# A nanobody on the helical face of a universal stress protein

The surface this nanobody covers belongs to a universal stress protein from Lactobacillales. It spans two helical stretches, where small and hydrophobic side chains lie among glutamates, lysines and arginines. All structures and binding changes here are computed predictions, unconfirmed by measurement.

Target sequence: MKPKYEHIMVPVDGSESSIQAFKKAVHIAKRNDAVLHLVTVVDKADKPNEAEQIDRNREEFFSALETYAKRENQLIEKYVKFGSAKKLIAEELVKNWNIDLIIMGATGKGNIAKMVIGSITSYVTKHARCDVLIAK

Starting nanobody: QVQLQESGGGLVQAGGSLRLSCVASGRILSDIMWVWFRQAPGKERKFVAAILDDYTNYAESVKGRFTISRDNAKNTVHLQMNSLKPEDTAVYYCHSFDFESLSSYWGKGTQVTVSS

Here is the predicted structure of the unmutated complex.
Amino acid sequence: MKPKYEHIMVPVDGSESSIQAFKKAVHIAKRNDAVLHLVTVVDKADKPNEAEQIDRNREEFFSALETYAKRENQLIEKYVKFGSAKKLIAEELVKNWNIDLIIMGATGKGNIAKMVIGSITSYVTKHARCDVLIAK
Amino acid sequence: QVQLQESGGGLVQAGGSLRLSCVASGRILSDIMWVWFRQAPGKERKFVAAILDDYTNYAESVKGRFTISRDNAKNTVHLQMNSLKPEDTAVYYCHSFDFESLSSYWGKGTQVTVSS
């Protein structure tokens, strides 16, 4: 019987929901001695270096997340991936990284406190072949 | 409403030092990460250094030369910049991120110019 998670993925997009999910993921990874995989998916034909809004928030975002994880003594592995967020998060990365828990925010960018689950979160919950935790 | 004000910028010769300060006014921030960014003419804004409690993170280009520190009693963060190079020339922006409220605030920037 497997009592603990070993590989946890937390997809982030800079929203308050995803940052709350990241905070929870750090503490859950600590309690499980898990590897925490922090991933940002660029879901369009945009070049990695050409998403201007992402660039301005990305530096703030990664510096905040990395510093927070350091304070909590949790090493994180950071990734930027390109392609379909639904397929990458629910399928490819789960398989390739042996993810046994995905921790996600309920909503994405610009969707605050509206009780609306995001389309990526909904897809991952239904299709991922591992446990999924929705952070609120 | 929190307002951030940078000071300490100016003109300095290569190899010199400057100390930047950023003071927050309004309310005292409790679970705050302080960040310095810089923006060179015609370029994107870049991360320089961050501090949360005792924990720091630096851009590789400034490691060993710059030191971030804070004084919570004065609601102030500092950036000590040593061994300055012309490529450090930029407007330096102070930024704070509150992990409790998830709010962030920006200063207006202070110019640093490093001459050859």

Numbering runs sequentially along each chain, with no antibody scheme. Each mutant is built on and compared with the template, the best design so far. Swaps are always in the binder, whose three binding loops are CDR1, CDR2 and CDR3.

## 1. A50V + H95Y + F99I

What follows from one swap in CDR2 and two in CDR3? Predicted binding is much weaker, and no reliable pose emerges. In the template, His95 hydrogen-bonds to target Glu60, Phe99 rests on target Ala64 and Tyr68, and Ala50 grazes target Thr67. Crowding or lost aromatic packing could be responsible.

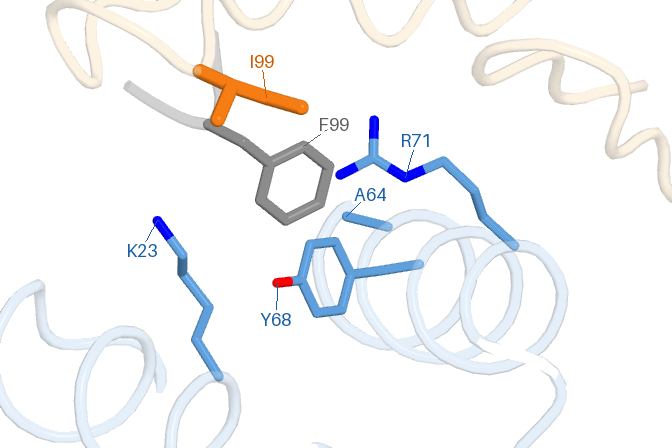
F99I, overlaid on the template's pose near target Lys23, Ala64 and Tyr68, with the old side chain gray, the new orange and target residues blue. Each close-up shows one of several predicted models, with close polar atoms joined by dashes; the discussion ignores those that don't recur across predictions.

## 2. D31N + L102I

How does a neutral amide in CDR1 combine with isoleucine in CDR3? The mutant is predicted to bind more weakly. Asp31's salt bridge to target Arg71 disappears, while position 102 keeps target Glu16 and trades Gln20 for Ile19. The missing charge is a plausible cause.

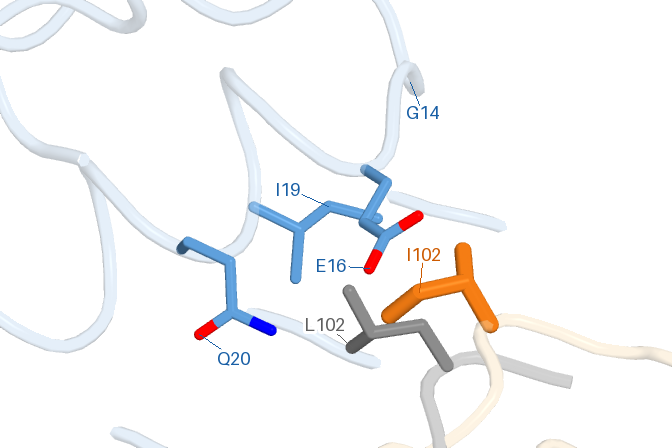
L102I beside target Glu16, Ile19 and Gln20.

## 3. M33I + L52Y + N57S

What happens when CDR1 and CDR2 change together? Predicted binding weakens sharply, leaving no trustworthy pose. The template's Met33 covers target Ser63, Ala64 and Thr67, and Leu52 covers Thr67, Tyr68 and Arg71. Serine may be too short for Asn57's hydrogen bond to target Glu66, but no swap is isolated.

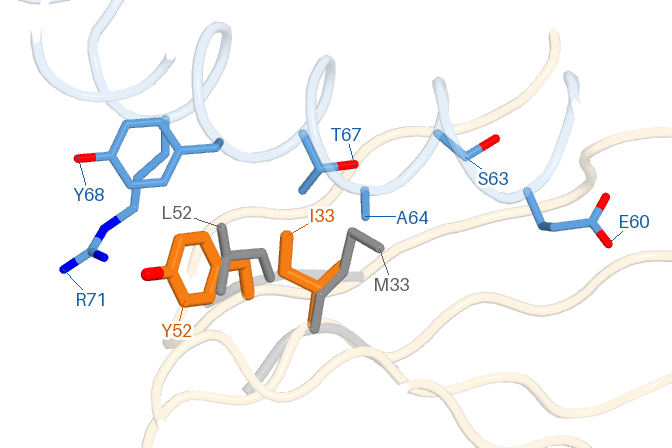
L52Y and M33I near target Ala64, Thr67, Tyr68 and Arg71.

## 4. M33L + L102N

What about leucine in CDR1 and a polar residue in CDR3? Binding is predicted to be weaker. Asn102 adds a hydrogen bond to target Gln20, but Leu33 no longer touches target Ser63, and framework Phe37 leaves target Glu59. The new bond may not repay the cost of stripping water from an amide.

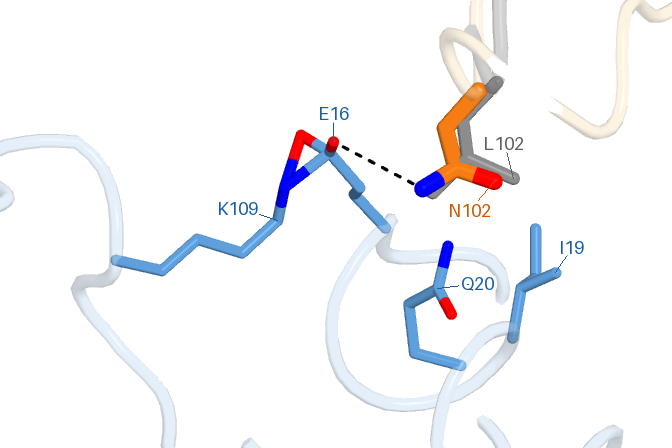
L102N beside target Glu16, Ile19 and Gln20.

## 5. V35L + L52F

What do larger hydrophobic residues in CDR1 and CDR2 do? Predicted binding hardly moves, so the template stays. Phe52 keeps target Tyr68 and Arg71 but gives up Thr67, which binder Ala50 and Asn57 pick up. Leu35 only brushes target Ala64. Gains and losses seem to cancel.

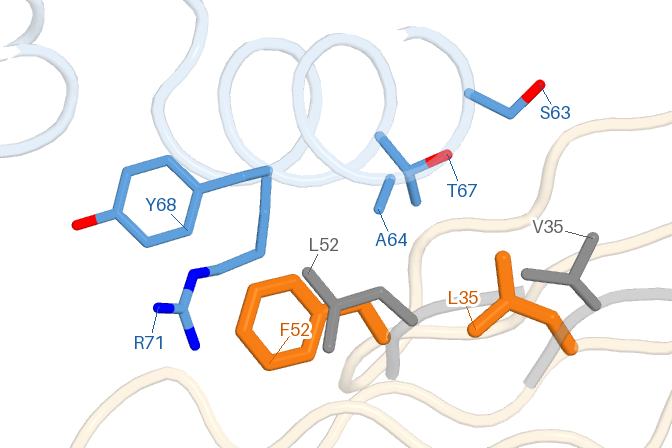
L52F and V35L near target Ala64, Thr67, Tyr68 and Arg71.

## 6. L52N + T56R + F97M

How do two CDR2 swaps fare alongside methionine in CDR3? Much weaker binding is predicted, with no dependable pose. Asparagine replaces a hydrophobic contact with target Tyr68, arginine brings like charge toward target Lys70, and the ring against target Ile19 is gone. Any could contribute.

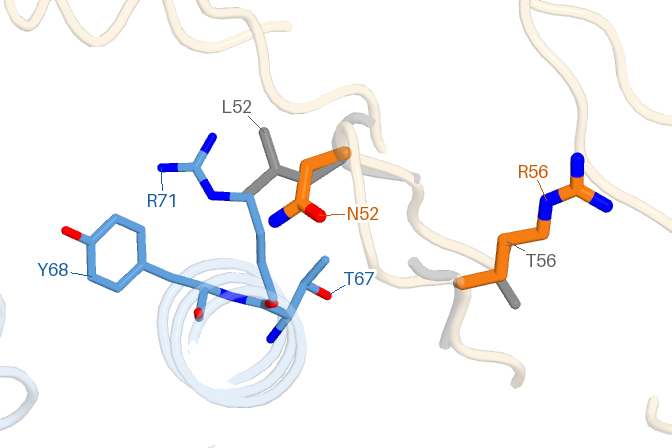
L52N and T56R, overlaid on the template's pose near target Thr67, Tyr68 and Arg71.

## 7. Y55F + S104A

What if CDR2 and CDR3 each shed a hydroxyl? Predicted binding is far weaker, and the pose is uncertain. The template's Tyr55 lies against target Lys70 and Arg71, while Ser104 only skims target Glu60. These contacts do not explain so large a change.

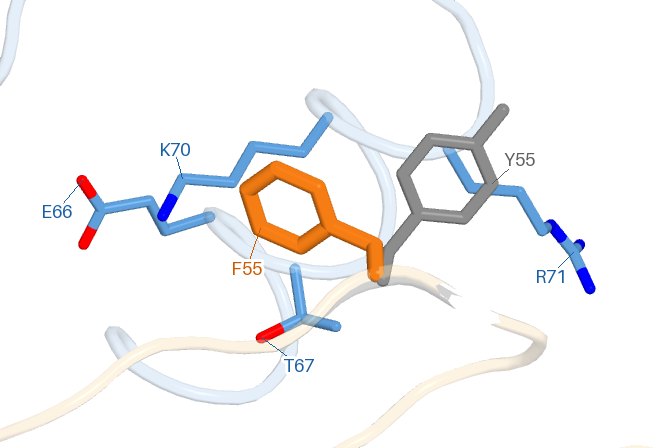
Y55F, overlaid on the template's pose near target Lys70 and Arg71.

## 8. L52R + Y55F + N57D

Where do three swaps within CDR2 lead? They make predicted binding much weaker, without a convincing pose. In the template's arrangement, Arg52 would face target Arg71 and Asp57 would face target Glu66, so repulsion is a reasonable guess.

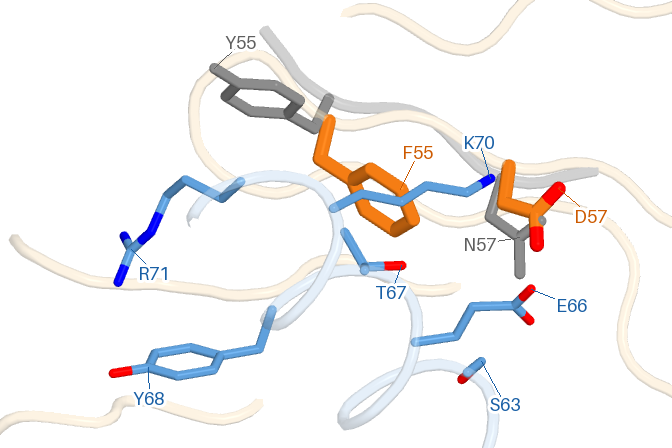
N57D and Y55F, overlaid on the template's pose near target Glu66, Lys70 and Arg71.

## 9. Y55W + F99Q + L102S

How does a larger CDR2 ring pair with a more polar CDR3? Predicted binding drops steeply, and the binder cannot be placed reliably. Phe99 packed against target Ala64 and Tyr68, and Leu102 against Glu16 and Gln20. Polar replacements may cover these poorly, though tryptophan could also be responsible.

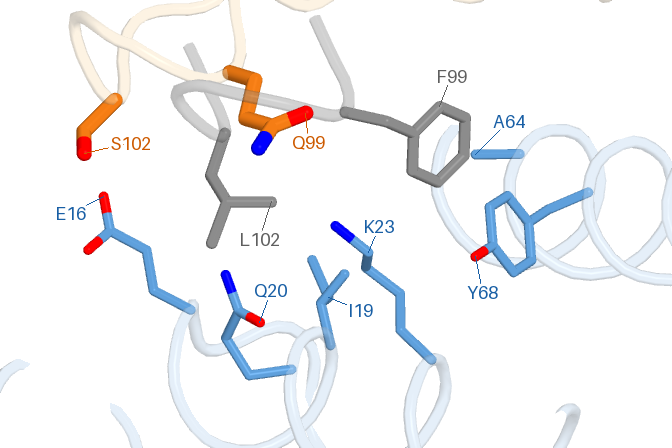
F99Q and L102S, overlaid on the template's pose near target Glu16, Gln20, Ala64 and Tyr68.

## 10. M33V + S103K

What comes of a shorter CDR1 side chain and a CDR3 lysine? Predicted binding is stronger, and this mutant becomes the template. Val33 retains target Ala64 and Thr67. Binder Phe99 gains target Leu65, and framework Trp106 meets target Glu60 as His95 leaves it. Compact valine may let the binder settle differently. Lys103 has no steady partner, though it could complement the nearby acidic surface.

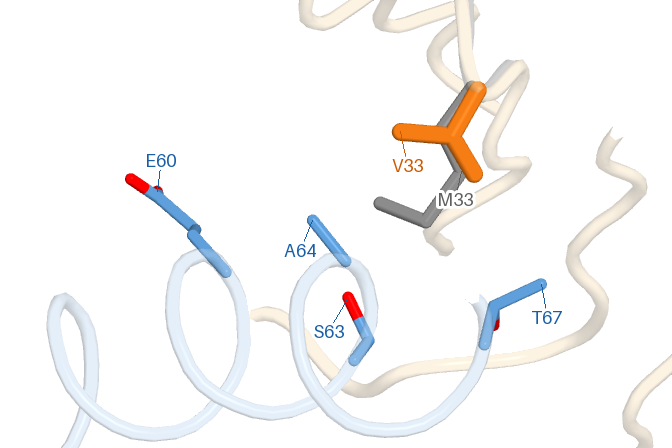
M33V beside target Ser63, Ala64 and Thr67.

## 11. Y55F + F97Y + E100P

What if two aromatics change and proline enters CDR3? Predicted binding is weaker. Both rings keep their partners, target Arg71 for position 55 and Ile19 and Ala64 for 97. However, binder Thr56, Asn57 and Phe99 lose hydrogen bonds to target Lys70, Glu66 and Lys23, respectively. Proline may distort the loop beside Phe99.

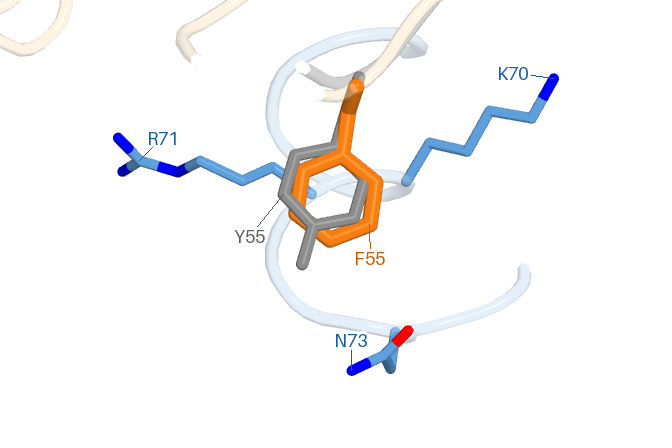
Y55F beside target Lys70 and Arg71.

## 12. D31N + L102I

How does this pair behave on the updated template? Again the prediction is weaker binding. Asn31 now hydrogen-bonds to target Arg71 but cannot form aspartate's salt bridge, and Ile102 loses target Gln20. Because the swaps travel together, their effects remain entangled.

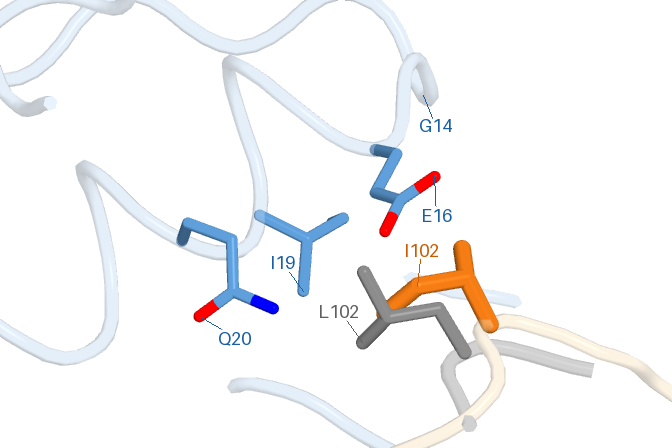
L102I beside target Glu16, Ile19 and Gln20.

## 13. N57H + F99I

What do histidine in CDR2 and isoleucine in CDR3 bring? Far weaker predicted binding results, with no credible pose. The template's Asn57 bonds to target Glu66, and Phe99 spans target Ala64, Leu65 and Tyr68. Isoleucine probably cannot fill the ring's space, consistent with the first mutant.

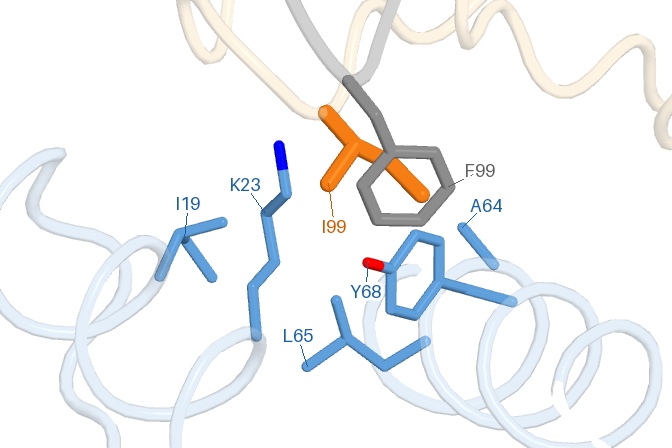
F99I near target Ala64, Leu65 and Tyr68.

## 14. N57E + F97L + L102I

How does an acid in CDR2 combine with two aliphatic swaps in CDR3? Binding is predicted to be stronger, and all three carry forward. Position 57 leaves target Glu66 for a salt bridge with Lys70 and a hydrogen bond to Thr67, perhaps through glutamate's longer reach. Leu97 keeps target Ile19 and Ala64, and Ile102 keeps Glu16, Ile19 and Gln20. Isoleucine is thus acceptable here, which casts suspicion on D31N in the earlier pairs.

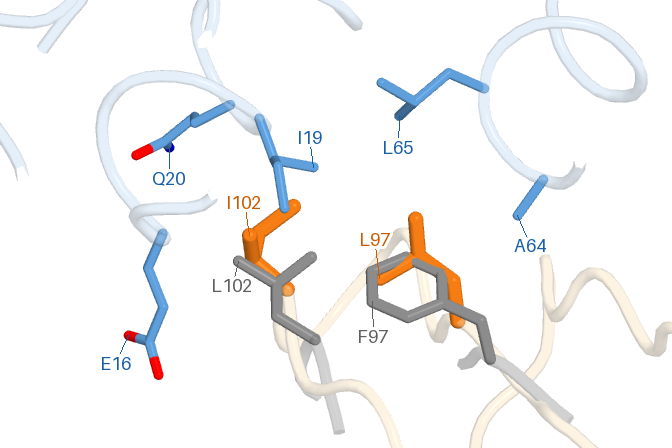
L102I and F97L near target Glu16, Ile19, Gln20 and Ala64.

## 15. I32T + L52I

What follows from threonine in CDR1 and isoleucine in CDR2? Predicted binding strengthens, making this the template. Ile52 touches target Tyr68 and Arg71 as leucine did, while position 32 still has no steady partner. Binder Val33 now reaches target Tyr68, hinting at a closer fit, but the contacts explain little more.

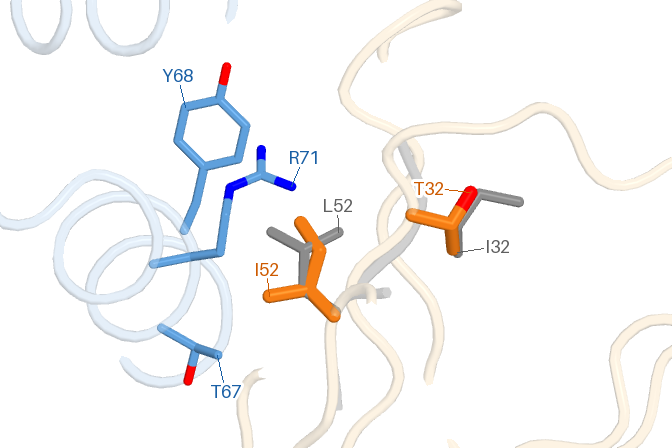
L52I and I32T, with target Thr67, Tyr68 and Arg71.

## 16. Y55F + I102A

What happens when side chains in CDR2 and CDR3 are trimmed? Predicted binding is essentially unchanged, and neither swap is kept. Phe55 preserves packing on target Thr67, Lys70 and Arg71, and Ala102 still touches Glu16, Ile19 and Gln20. Neither the hydroxyl nor the larger side chain seems essential here, so earlier Y55F losses may reflect accompanying swaps or the older templates.

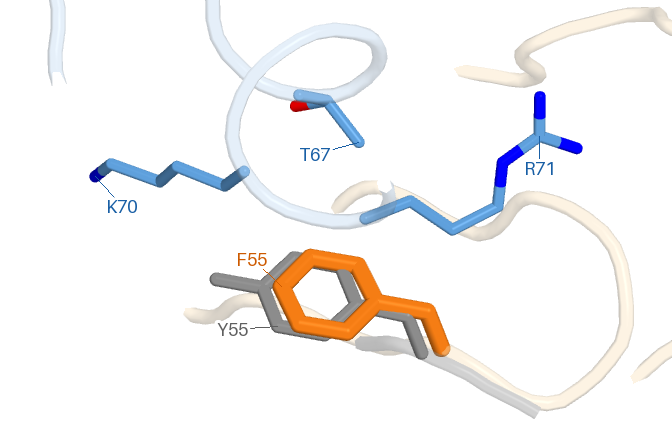
Y55F beside target Thr67, Lys70 and Arg71.

## What this target wants

The best design is mutant 15, carrying I32T + M33V + L52I + N57E + F97L + L102I + S103K. Its modelled interface is confident, and its predicted binding is much stronger than at the start.

Final nanobody: QVQLQESGGGLVQAGGSLRLSCVASGRILSDTVWVWFRQAPGKERKFVAAIIDDYTEYAESVKGRFTISRDNAKNTVHLQMNSLKPEDTAVYYCHSLDFESIKSYWGKGTQVTVSS

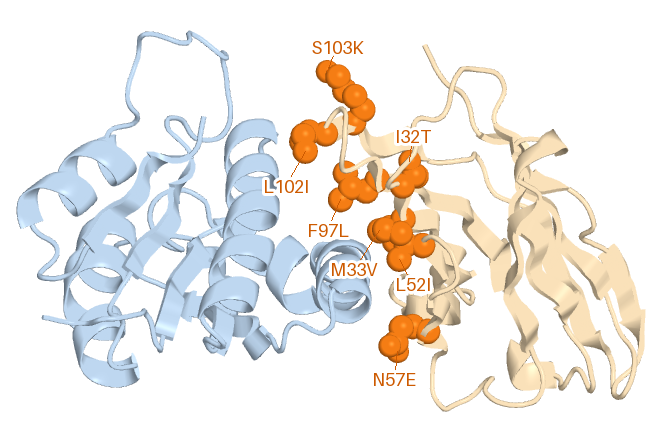
The final complex, with the target pale blue, the binder pale orange and side chains that differ from the start as orange spheres.

The predictions favor a hydrophobic center. Binder Phe99 lies against target Ile19, Phe22, Lys23, Leu65 and Tyr68. Compact aliphatic residues at 33, 52 and 97 cover target Ala64, Thr67 and Tyr68, and a nonpolar residue at 102 meets Glu16, Ile19 and Gln20. A ring at 55 rests on target Lys70 and Arg71, while framework Phe37, Phe47 and Trp106 cover Glu59, Glu60 and Ser63.

Around this center, they favor complementary charges: binder Asp31 and Asp53 with target Arg71, Glu57 with target Lys70, Glu100 with target Lys23, and Lys103 with target Glu16.

They argue against replacing Phe99, neutralizing Asp31, putting polar residues at 52 or 102, and adding positive charge to CDR2. Since every mutant combines swaps, each of these preferences is an inference.